# TrpR-like protein YerC/YecD: an antibody Fv on the helical face around R79 and M86

Target, TrpR-like protein YerC/YecD from Eubacteriales: MTKQPDERKALLFSAVLSLKTPEECENFFCDLCTKTELREMTKRLWAAKLILEGKKYSEIVEETGLSTATITRVNGSLRDGSEGYMTVLSRILKNTEEGK

Starting template, an antibody Fv (VH and VL): VH: DVQLQESGPSLVKPSQTLSLTCSVTGDSVADGEWSWIRKFPGNRLEYMGYVGAGDKTSYNPSLKSRISITRDTSKNQYYLDLNSVTTEDTATYYCANPMGHYWGQGTLVTVSA VL: DIVLTQSPATLSVTPGNSVSLSCRASQSVGARMHWYQQKSHESPRLLIKAVSLRMSGIPSRFSGSGSGTDFTLSINSVETEDFGMYFCQQSYKGRTTFGGGTKLEIK

Folding the sequences together gives this model.
């Protein structure tokens, strides 16, 4: 078993799972990430949302400023990746619909 | 907004190659992935495969020895070639993106002698 | 391969009543379960993506739920335009398969 890389991942994931409010998320990610890193992460997640919603690539480029190469990688993760985008977005977007 | 339209023959003889074209408007074939799906008599849908960026393909294993999906970005089209057809390949053929947001109207292809 | 079993094969309903369409997968598909409607002489129309994400333009009377191997499409207060075929589709690890469909018809 690889100890140090697995232990660092476990700490990160425990930290993320402990966040309770948008303010806590903001503070944690602003400390953890550079502004550029956080911006790029938010753009990739937004692109994943737009792909699921059926937006065409030109609209996704316009809304996010991401390259088509990056959008292609996000789409590939949605298609046959680790289930991360699909799992999280199905929960978050479902909750928004139910709150109507 | 994005529109797909199938074209090609409606009748193909057994052992020949079925060749279809999908014309895409409203977005570029160079971006994303572009798939073929068919619907048999009796309402059974079968995913056939797709072509994507870098001409990367993914095919249904049951068709892998017979299928080729290609694209021409200058014409904004992509193509289905299905070799060695039999009457069991009679179906309505659709072009669609793999995520299922855009579908063509479908084209009925009959394989008979 | 992952087999999707839809039940019932045919569902007869009076407009105004609510229905649930079932899709059972032969193994877990995570959140990669999607629902389509297909009316006579039309192409499939994506209704629900990723279990519960309703597509733009789809009426709010359509909703999806489920997890693991059991998934449901619910239609609250069925309208006459809702009659037709409904298919579930999974895309787990890129190996797309479809269910056999449920025909929704007027009782």
């Amino acid at each position: 078993m690889t100890k140090q890389p697995d232990e660092r991942k476990a700490l990160l994931f425990s930290a993320v799972l402990s966040l309770k409010t948008p303010e806590e998320c903001e503070n944690f990610f602003c400390d953890l990430c550079t502004k550029t890193e956080l911006r790029e992460m938010t753009k990739r997640l937004w692109a994943a949302k737009l792909i699921l919603e059926g937006k065409k690539y030109s609209e996704i480029v316009e809304e996010t400023g991401l390259s088509t190469a990056t959008i292609t990688r996000v789409n590939g993760s949605l298609r046959d990746g680790s289930e991360g985008y699909m799992t999280v977005l199905s929960r978050i977007l479902k909750n928004t619909e139910e709150g109507k | 907004d994005v529109q797909l339209q199938e074209s090609g023959p409606s009748l193909v003889k057994p052992s020949q190659t079925l060749s279809l074209t999908c014309s895409v408007t409203g977005d570029s074939v160079a971006d994303g992935e572009w798939s073929w799906i068919r619907k048999f008599p009796g309402n059974r849908l079968e995913y056939m495969g797709y072509v994507g960026a870098g001409d990367k393909t993914s095919y249904n294993p049951s068709l892998k020895s017979r299928i080729s999906i290609t694209r021409d970005t200058s014409k904004n089209q992509y193509y289905l070639d299905l070799n060695s057809v039999t009457t069991e390949d009679t179906a309505t053929y659709y072009c669609a993106n793999p995520m299922g947001h855009y579908w063509g109207q479908g084209t009925l292809v009959t394989v008979s002698a | 391969d992952i087999v999707l079993t839809q039940s019932p094969a045919t569902l007869s309903v009076t407009p105004g009543n609510s229905v649930s369409l079932s899709c059972r997968a032969s193994q877990s598909v995570g959140a990669r379960m999607h629902w389509y409607q297909q009316k006579s002489h039309e192409s499939p129309r994506l209704l629900i993506k990723a279990v519960s994400l309703r597509m733009s333009g789809i009426p709010s009377r359509f909703s999806g739920s489920g997890s693991g191997t059991d998934f449901t499409l619910s239609i609250n207060s069925v309208e006459t335009e809702d009659f037709g075929m409904y298919f579930c589709q999974q895309s787990y690890k890129g190996r797309t398969t479809f269910g056999g469909g449920t025909k929704l018809e007027i009782k």

## The site and the starting interface

All structures and binding outcomes on this page were computed, not measured; they are predictions, and whether any of these designs really binds is unknown. H: and L: marked residues of the binder's heavy and light chains, numbered sequentially along each chain; residues without a prefix belonged to the target.

The site was mostly helical, with loops at G54–K56, D80–E83 and L93–E98. It mixed greasy side chains (I51, L52, L78, M86, L93) with charged ones: K56, R79 and K94 were positive, while E53, E83, E97 and E98 were negative.

In the starting model, the heavy chain covered K56, Y57, N75 and R79. H:E33 formed a salt bridge with R79 and an H-bond to N75, H:Y50 packed against R79 and H-bonded to it, and H:M99 lay on L78 and R79. The light chain covered M86, E83 and the loop after it. L:R32 paired with E83, L:A50 sat on M86, and L:L53 packed on L52 and L93.

## CDR-L2, CDR-H1 and CDR-L3 around the helices

The first mutant carried L:A50R, in CDR-L2. It scored below the template, which was kept. L:A50 had packed on M86; L:R50 still did, and added a salt bridge with E83. Elsewhere, H:M99 lost its packing on L78 and R79. A likely reading is that a large charged side chain fitted poorly where a small one had sat, and that the new salt bridge did not make up for it.

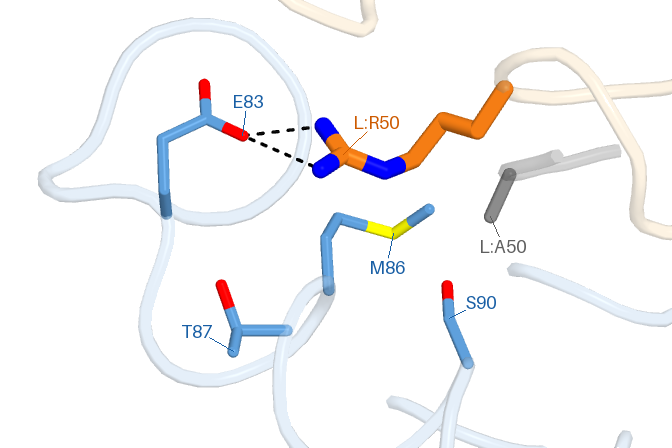
Close-up of L:A50R with E83, M86, T87 and S90; the old side chain is gray, the new one orange and the target's residues blue. In every panel, a dashed line is a polar contact in that particular model; the text counts only contacts that most of the models share.

The next mutation was H:D31H, in CDR-H1. Predicted binding was unchanged, and the template stayed. H:D31 had rested on Y57 and T68, and H:H31 rested on the same two residues. With no charged partner recorded for the aspartate, its negative charge probably mattered little here.

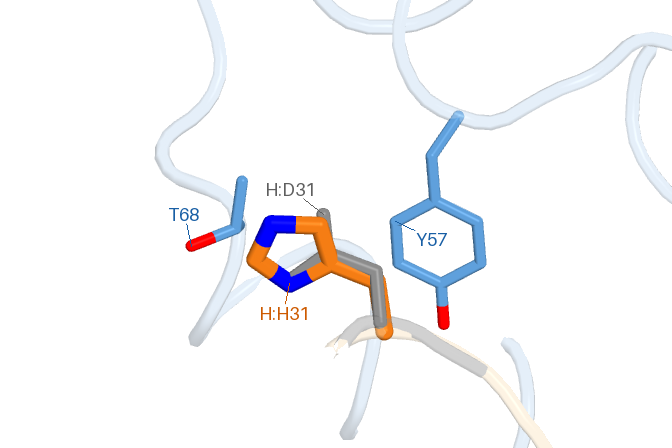
Close-up of H:D31H beside Y57 and T68 of the target.

L:S91T, in CDR-L3, came next. It was predicted to be tolerated, level with the template, which was not replaced. Both L:S91 and L:T91 only grazed R79. Serine and threonine are both small and polar, so a near-neutral result was unsurprising at such a marginal contact.

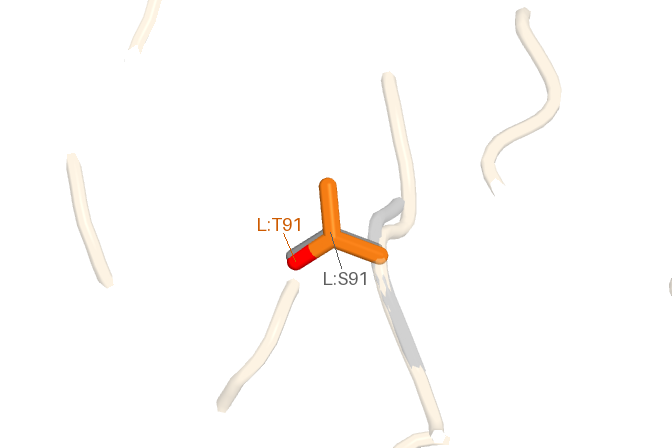
Close-up of L:S91T, with no target residue close enough to be drawn.

Further along the same loop, L:T96V swapped a polar side chain for a greasy one of similar size. The mutant scored level with the template, which again stayed in place. Neither side chain had a stable contact with the target, so the position probably had little direct say in predicted binding.

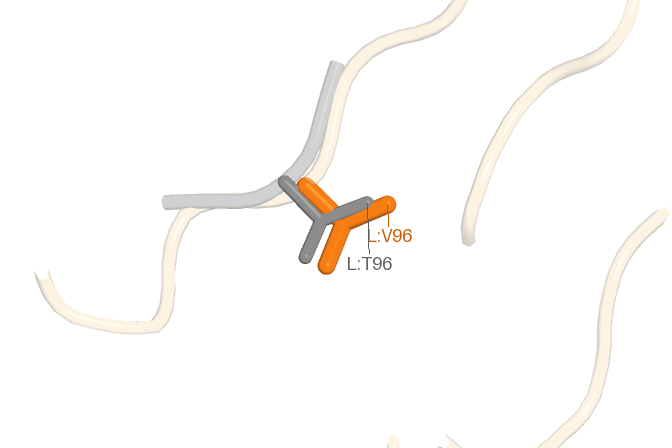
Close-up of L:T96V, with no target residue close enough to be drawn.

## CDR-H1 near K56, and the light chain near E83 and L52

H:D27G removed a whole side chain from CDR-H1. It was predicted to be harmless, neither better nor worse than the template, which was retained. H:D27 had packed on K56 and H-bonded to the backbone of Y57; H:G27 had no lasting contact. Those interactions, at the edge of the site, were apparently dispensable in the model.

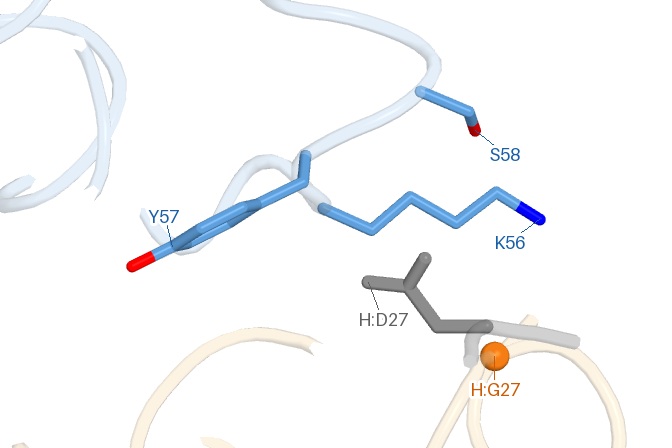
Close-up of H:D27G near K56, Y57 and S58 of the target.

L:R32M changed CDR-L1 where it faced E83. Predicted binding held steady, and the template was not replaced. L:R32 had formed a salt bridge with E83, H-bonded to the backbone of S77, L78 and R79, and packed on D80, E83 and M86. L:M32 kept only the packing on E83 and M86. Greasy contact with M86 may have offset part of the lost polar network.

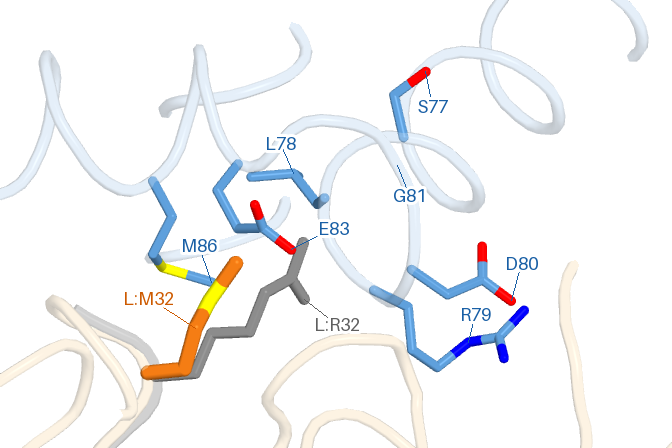
Close-up of L:R32M with S77, L78, R79, D80, G81, E83 and M86.

The mutant with L:M55H, in CDR-L2, was also predicted to be on a par with the template, which carried on unaltered. L:M55 had made only slight contact with L52 and E53, and L:H55 made only slight contact with E53. A few contacts shifted elsewhere, but the mutated residue was peripheral both before and after, which fits the flat result.

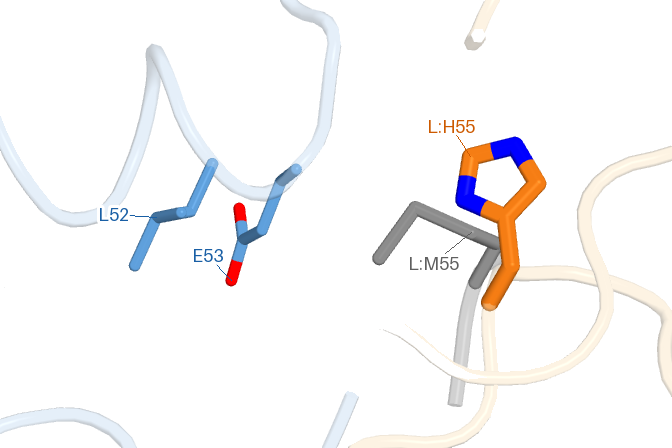
Close-up of L:M55H near L52 and E53 of the target.

The next mutant combined three light-chain mutations: L:R32H, L:L53E and L:G94A. Together they were predicted to be severely damaging, far below the template, which was kept. The modelled complex was too uncertain for its new contacts to be read. In the template, L:R32 had engaged E83, L:L53 had packed on L52 and L93, and L:G94 had lain close to R79 and D80. Placing a negative charge against two leucines was a plausible cause, but the three mutations were not separated.

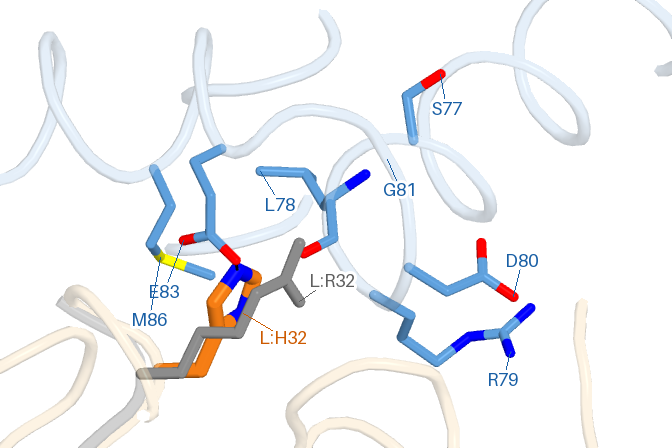
Close-up of L:R32H with S77, L78, R79, D80, G81, E83 and M86.

## CDR-H3 at I51, N75 and L78, with its neighbors

H:M99R, in CDR-H3, exchanged a greasy side chain for a long, positively charged one. The mutant scored above the template and became the new template. H:M99 had packed on L78 and R79. H:R99 instead packed on I51 and H-bonded to N75, both to its side chain and to its backbone. Arginine could satisfy polar groups that methionine could not, which probably helped, even though H:V2 and H:D27 each lost a contact nearby.

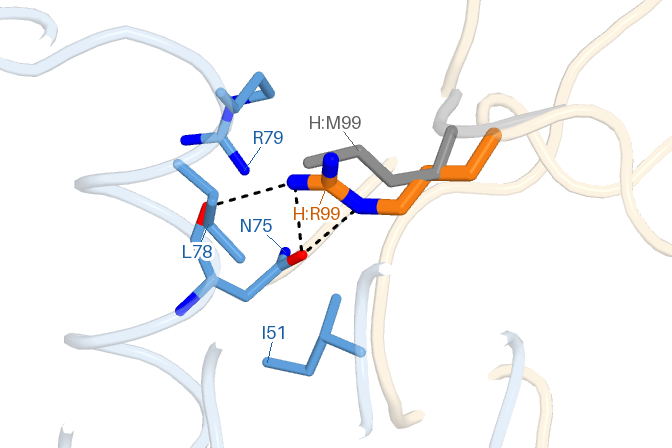
Close-up of H:M99R with I51, N75, L78 and R79.

On this template, H:G32Q added a side chain to CDR-H1. It was predicted to bind more weakly, so the template with H:R99 remained. H:G32 had only brushed Y57 and N75, whereas H:Q32 packed on Y57. The extra contact did not pay off; the longer side chain may have been too bulky for a place held by glycine, though the contacts alone do not prove it.

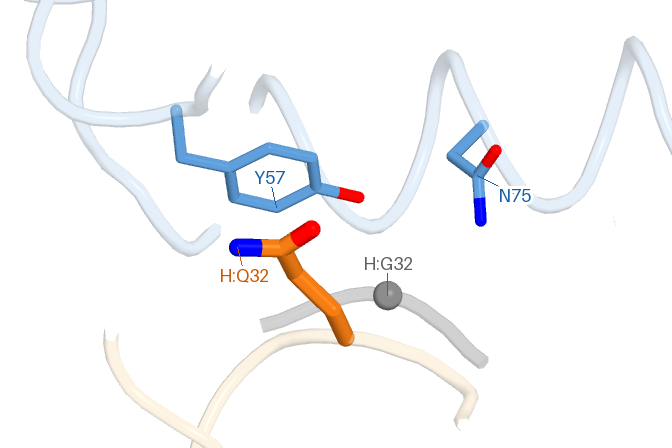
Close-up of H:G32Q with Y57 and N75 of the target.

A triple mutant followed, with H:R99S, H:Y102L and L:L53V. Predicted binding was reduced, and the template was unchanged. H:S99 merely skimmed I51 and G54, and the H-bonds to N75 were gone. H:Y102 had been close to G54, while H:L102 had no stable contact. L:V53 still packed on L93, as L:L53 had. The binder also settled into a shifted position. Loss of the arginine's polar contacts was a reasonable suspect, but the effects could not be divided among the three.

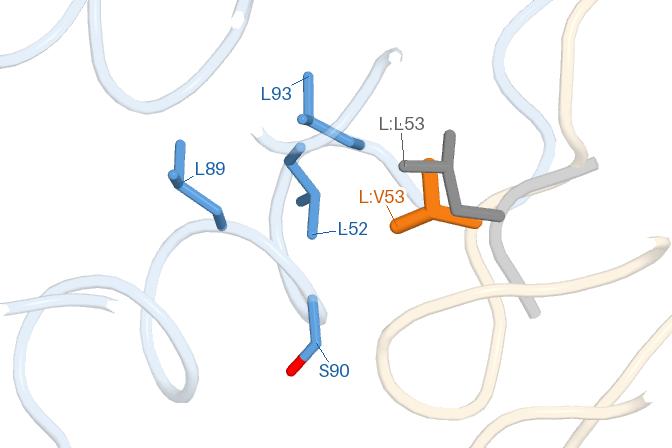
Close-up of L:L53V with L52, L89, S90 and L93.

H:E33D shortened an acidic side chain in CDR-H1. Taken alone, it was predicted to be tolerated, with no real difference from the template, which stayed. H:D33 reproduced every contact of H:E33: the salt bridge with R79, the packing against it and the H-bond to N75. The negative charge was preserved, and that seemed to be enough.

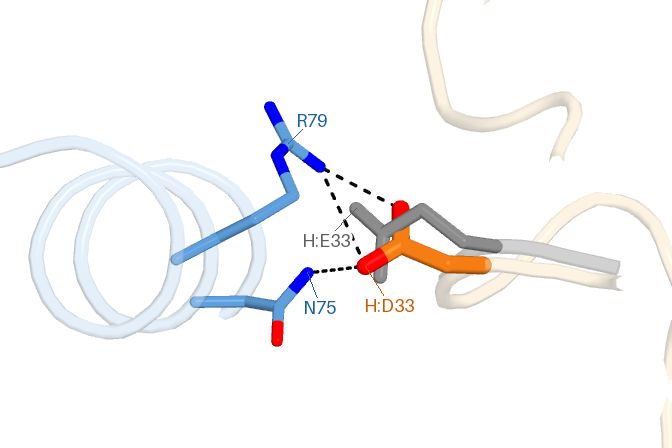
Close-up of H:E33D with N75 and R79 of the target.

Another triple mutant paired H:R99M with H:A53G and L:M33L. It was predicted to be strongly harmful, far below the template, which was retained. H:M99 returned to L78 and R79 and gave up the contacts with I51 and N75. H:A53 had barely met T72, H:G53 did not meet the target at all, and L:33 had no stable contact in either form. The loss of arginine's H-bonds fits the direction of the result, but its size was not explained by the contacts, and the other two mutations may have contributed.

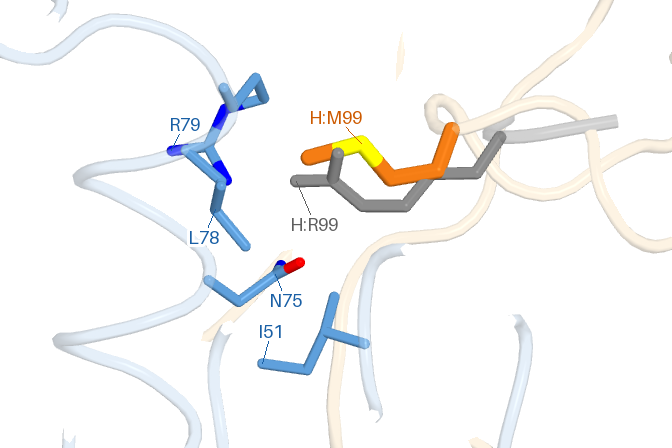
Close-up of H:R99M with I51, N75, L78 and R79.

## Both chains around R79 and E83

L:R32S put a short polar side chain in CDR-L1 opposite E83. Predicted binding was improved, and this mutant became the template, now carrying H:R99 and L:S32. L:R32 had a salt bridge with E83, an H-bond to the backbone of L78 and packing on E83 and M86. L:S32 kept just an H-bond to E83. Meanwhile L:A31 and L:A50 packed on M86, and L:K49 packed on L52. The smaller residue perhaps let its neighbors sit closer, which would outweigh the lost salt bridge.

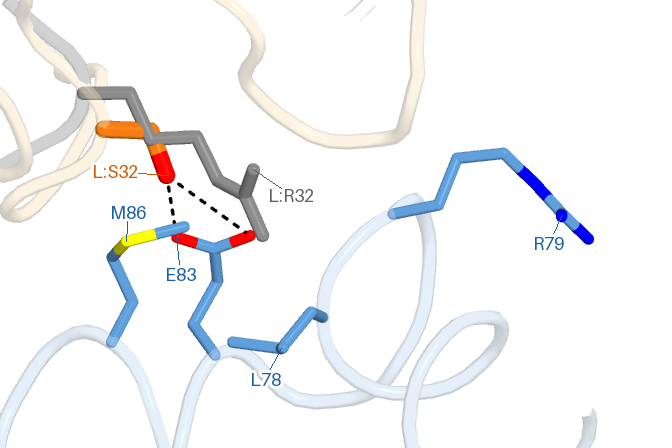
Close-up of L:R32S with L78, R79, E83 and M86.

Three aromatic mutations were then made together: H:D31F, L:Y92W and L:K93Y. The mutant was predicted to be damaging, and the template stayed. H:F31 packed on Y57 and T68, where H:D31 had met only Y57. L:W92 packed on E83 just as L:Y92 had. L:K93 had H-bonded to the backbone of G81; L:Y93 instead packed on S82 and E83, with a backbone H-bond to E83. Contacts grew overall, so they did not explain the decline. Losing lysine's positive charge beside an acidic loop was one possible cost.

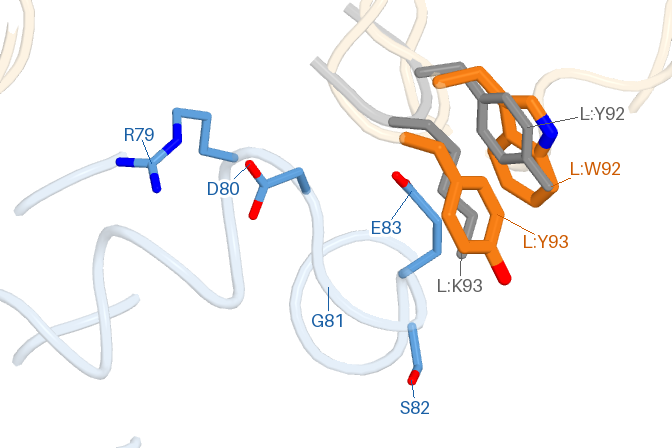
Close-up of L:K93Y and L:Y92W with R79, D80, G81, S82 and E83.

H:G54D added a negative charge to CDR-H2. It scored about even with the template, which was kept. Neither H:G54 nor H:D54 had a stable contact with the target. The salt bridge between L:R54 and E97 disappeared from the model, without a visible penalty.

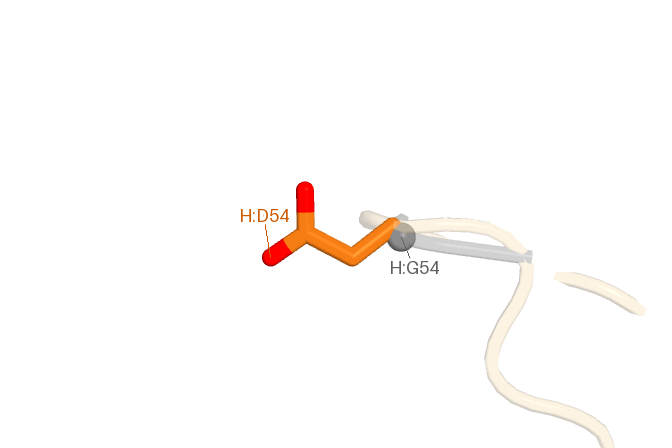
Close-up of H:G54D, with no target residue close enough to be drawn.

The next mutant brought together H:E33D, H:P98F and L:L53V. It was predicted to bind more tightly than the template and replaced it, with all three mutations carried forward. H:D33 again held R79 and N75 as glutamate had, and L:V53 kept the packing on L93. H:P98 had made no stable contact, whereas H:F98 packed on R79. H:Y102 also gained an H-bond to the backbone of G54. The new aromatic contact with R79 was the clearest change and may have helped, but H:P98F was never tried by itself.

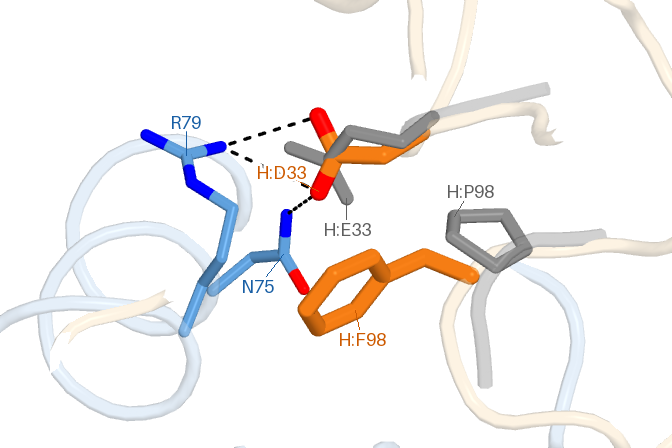
Close-up of H:E33D and H:P98F with N75 and R79.

H:G32T, H:Y50E and L:S91R were tested together on that template. Predicted binding was reduced, and the template was not replaced. H:T32 packed on Y57, which H:G32 had only brushed. H:Y50 had packed on R79 with an H-bond; H:E50 still packed there and formed a salt bridge. L:R91, like L:S91, hardly reached R79. H:R99, however, lost its packing on I51 and its H-bond to the backbone of N75. That disturbance may have outweighed the new salt bridge, though no single mutation could be blamed.

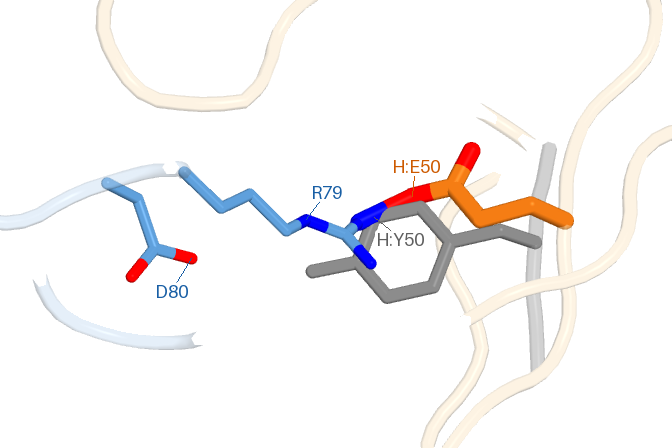
Close-up of H:Y50E with R79 and D80 of the target.

## The overall best design

The best design carried H:E33D, H:P98F, H:M99R, L:R32S and L:L53V. It was predicted to score far above the starting template, and its interface was modelled with confidence.

Best design (VH and VL): VH: DVQLQESGPSLVKPSQTLSLTCSVTGDSVADGDWSWIRKFPGNRLEYMGYVGAGDKTSYNPSLKSRISITRDTSKNQYYLDLNSVTTEDTATYYCANFRGHYWGQGTLVTVSA VL: DIVLTQSPATLSVTPGNSVSLSCRASQSVGASMHWYQQKSHESPRLLIKAVSVRMSGIPSRFSGSGSGTDFTLSINSVETEDFGMYFCQQSYKGRTTFGGGTKLEIK

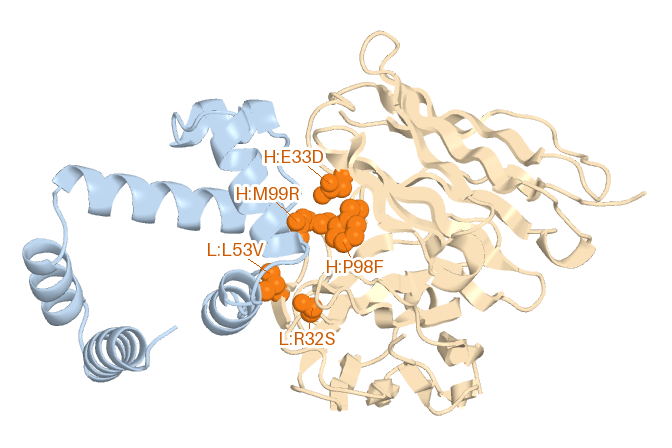
The whole final complex, with the target pale blue, the binder pale orange and the side chains that differ from the start shown as orange spheres.

## What this target wants from a binder

The predictions favor a heavy chain that grips R79 and N75. An acidic residue at H:33 suited both, with aspartate and glutamate equivalent when compared directly. At H:99, arginine was favored over methionine in the direct comparison, and mutants that replaced it with serine or methionine alongside other mutations all fell back. An aromatic at H:98 looks promising against R79, but its own effect remains unisolated. H:Y50 already served R79 well, and the one mutant that replaced it with glutamate, among other mutations, was predicted to be worse.

On the light chain, the predictions favor small residues facing M86 and E83. Alanine at L:50 was preferred to arginine. At L:32, methionine matched arginine in the first template and serine surpassed it in a later one, so a salt bridge with E83 was not required. L:53 appears to want a modest greasy side chain against L93: leucine and valine both appeared in strong designs, while glutamate appeared only in a mutant that fared very badly. Keeping lysine at L:93 is the cautious choice, since its replacement was tested only in a losing combination.

The main things to avoid are bulk at H:32, where glutamine was unfavorable and threonine appeared only in a weaker combination, and the assumption that each added contact or salt bridge improves predicted binding. Several mutants gained such contacts and still scored lower. The tested single changes at H:27, H:31, H:54, L:55, L:91 and L:96 were neutral, which makes these positions less likely places to find large gains, although other side chains there could behave differently.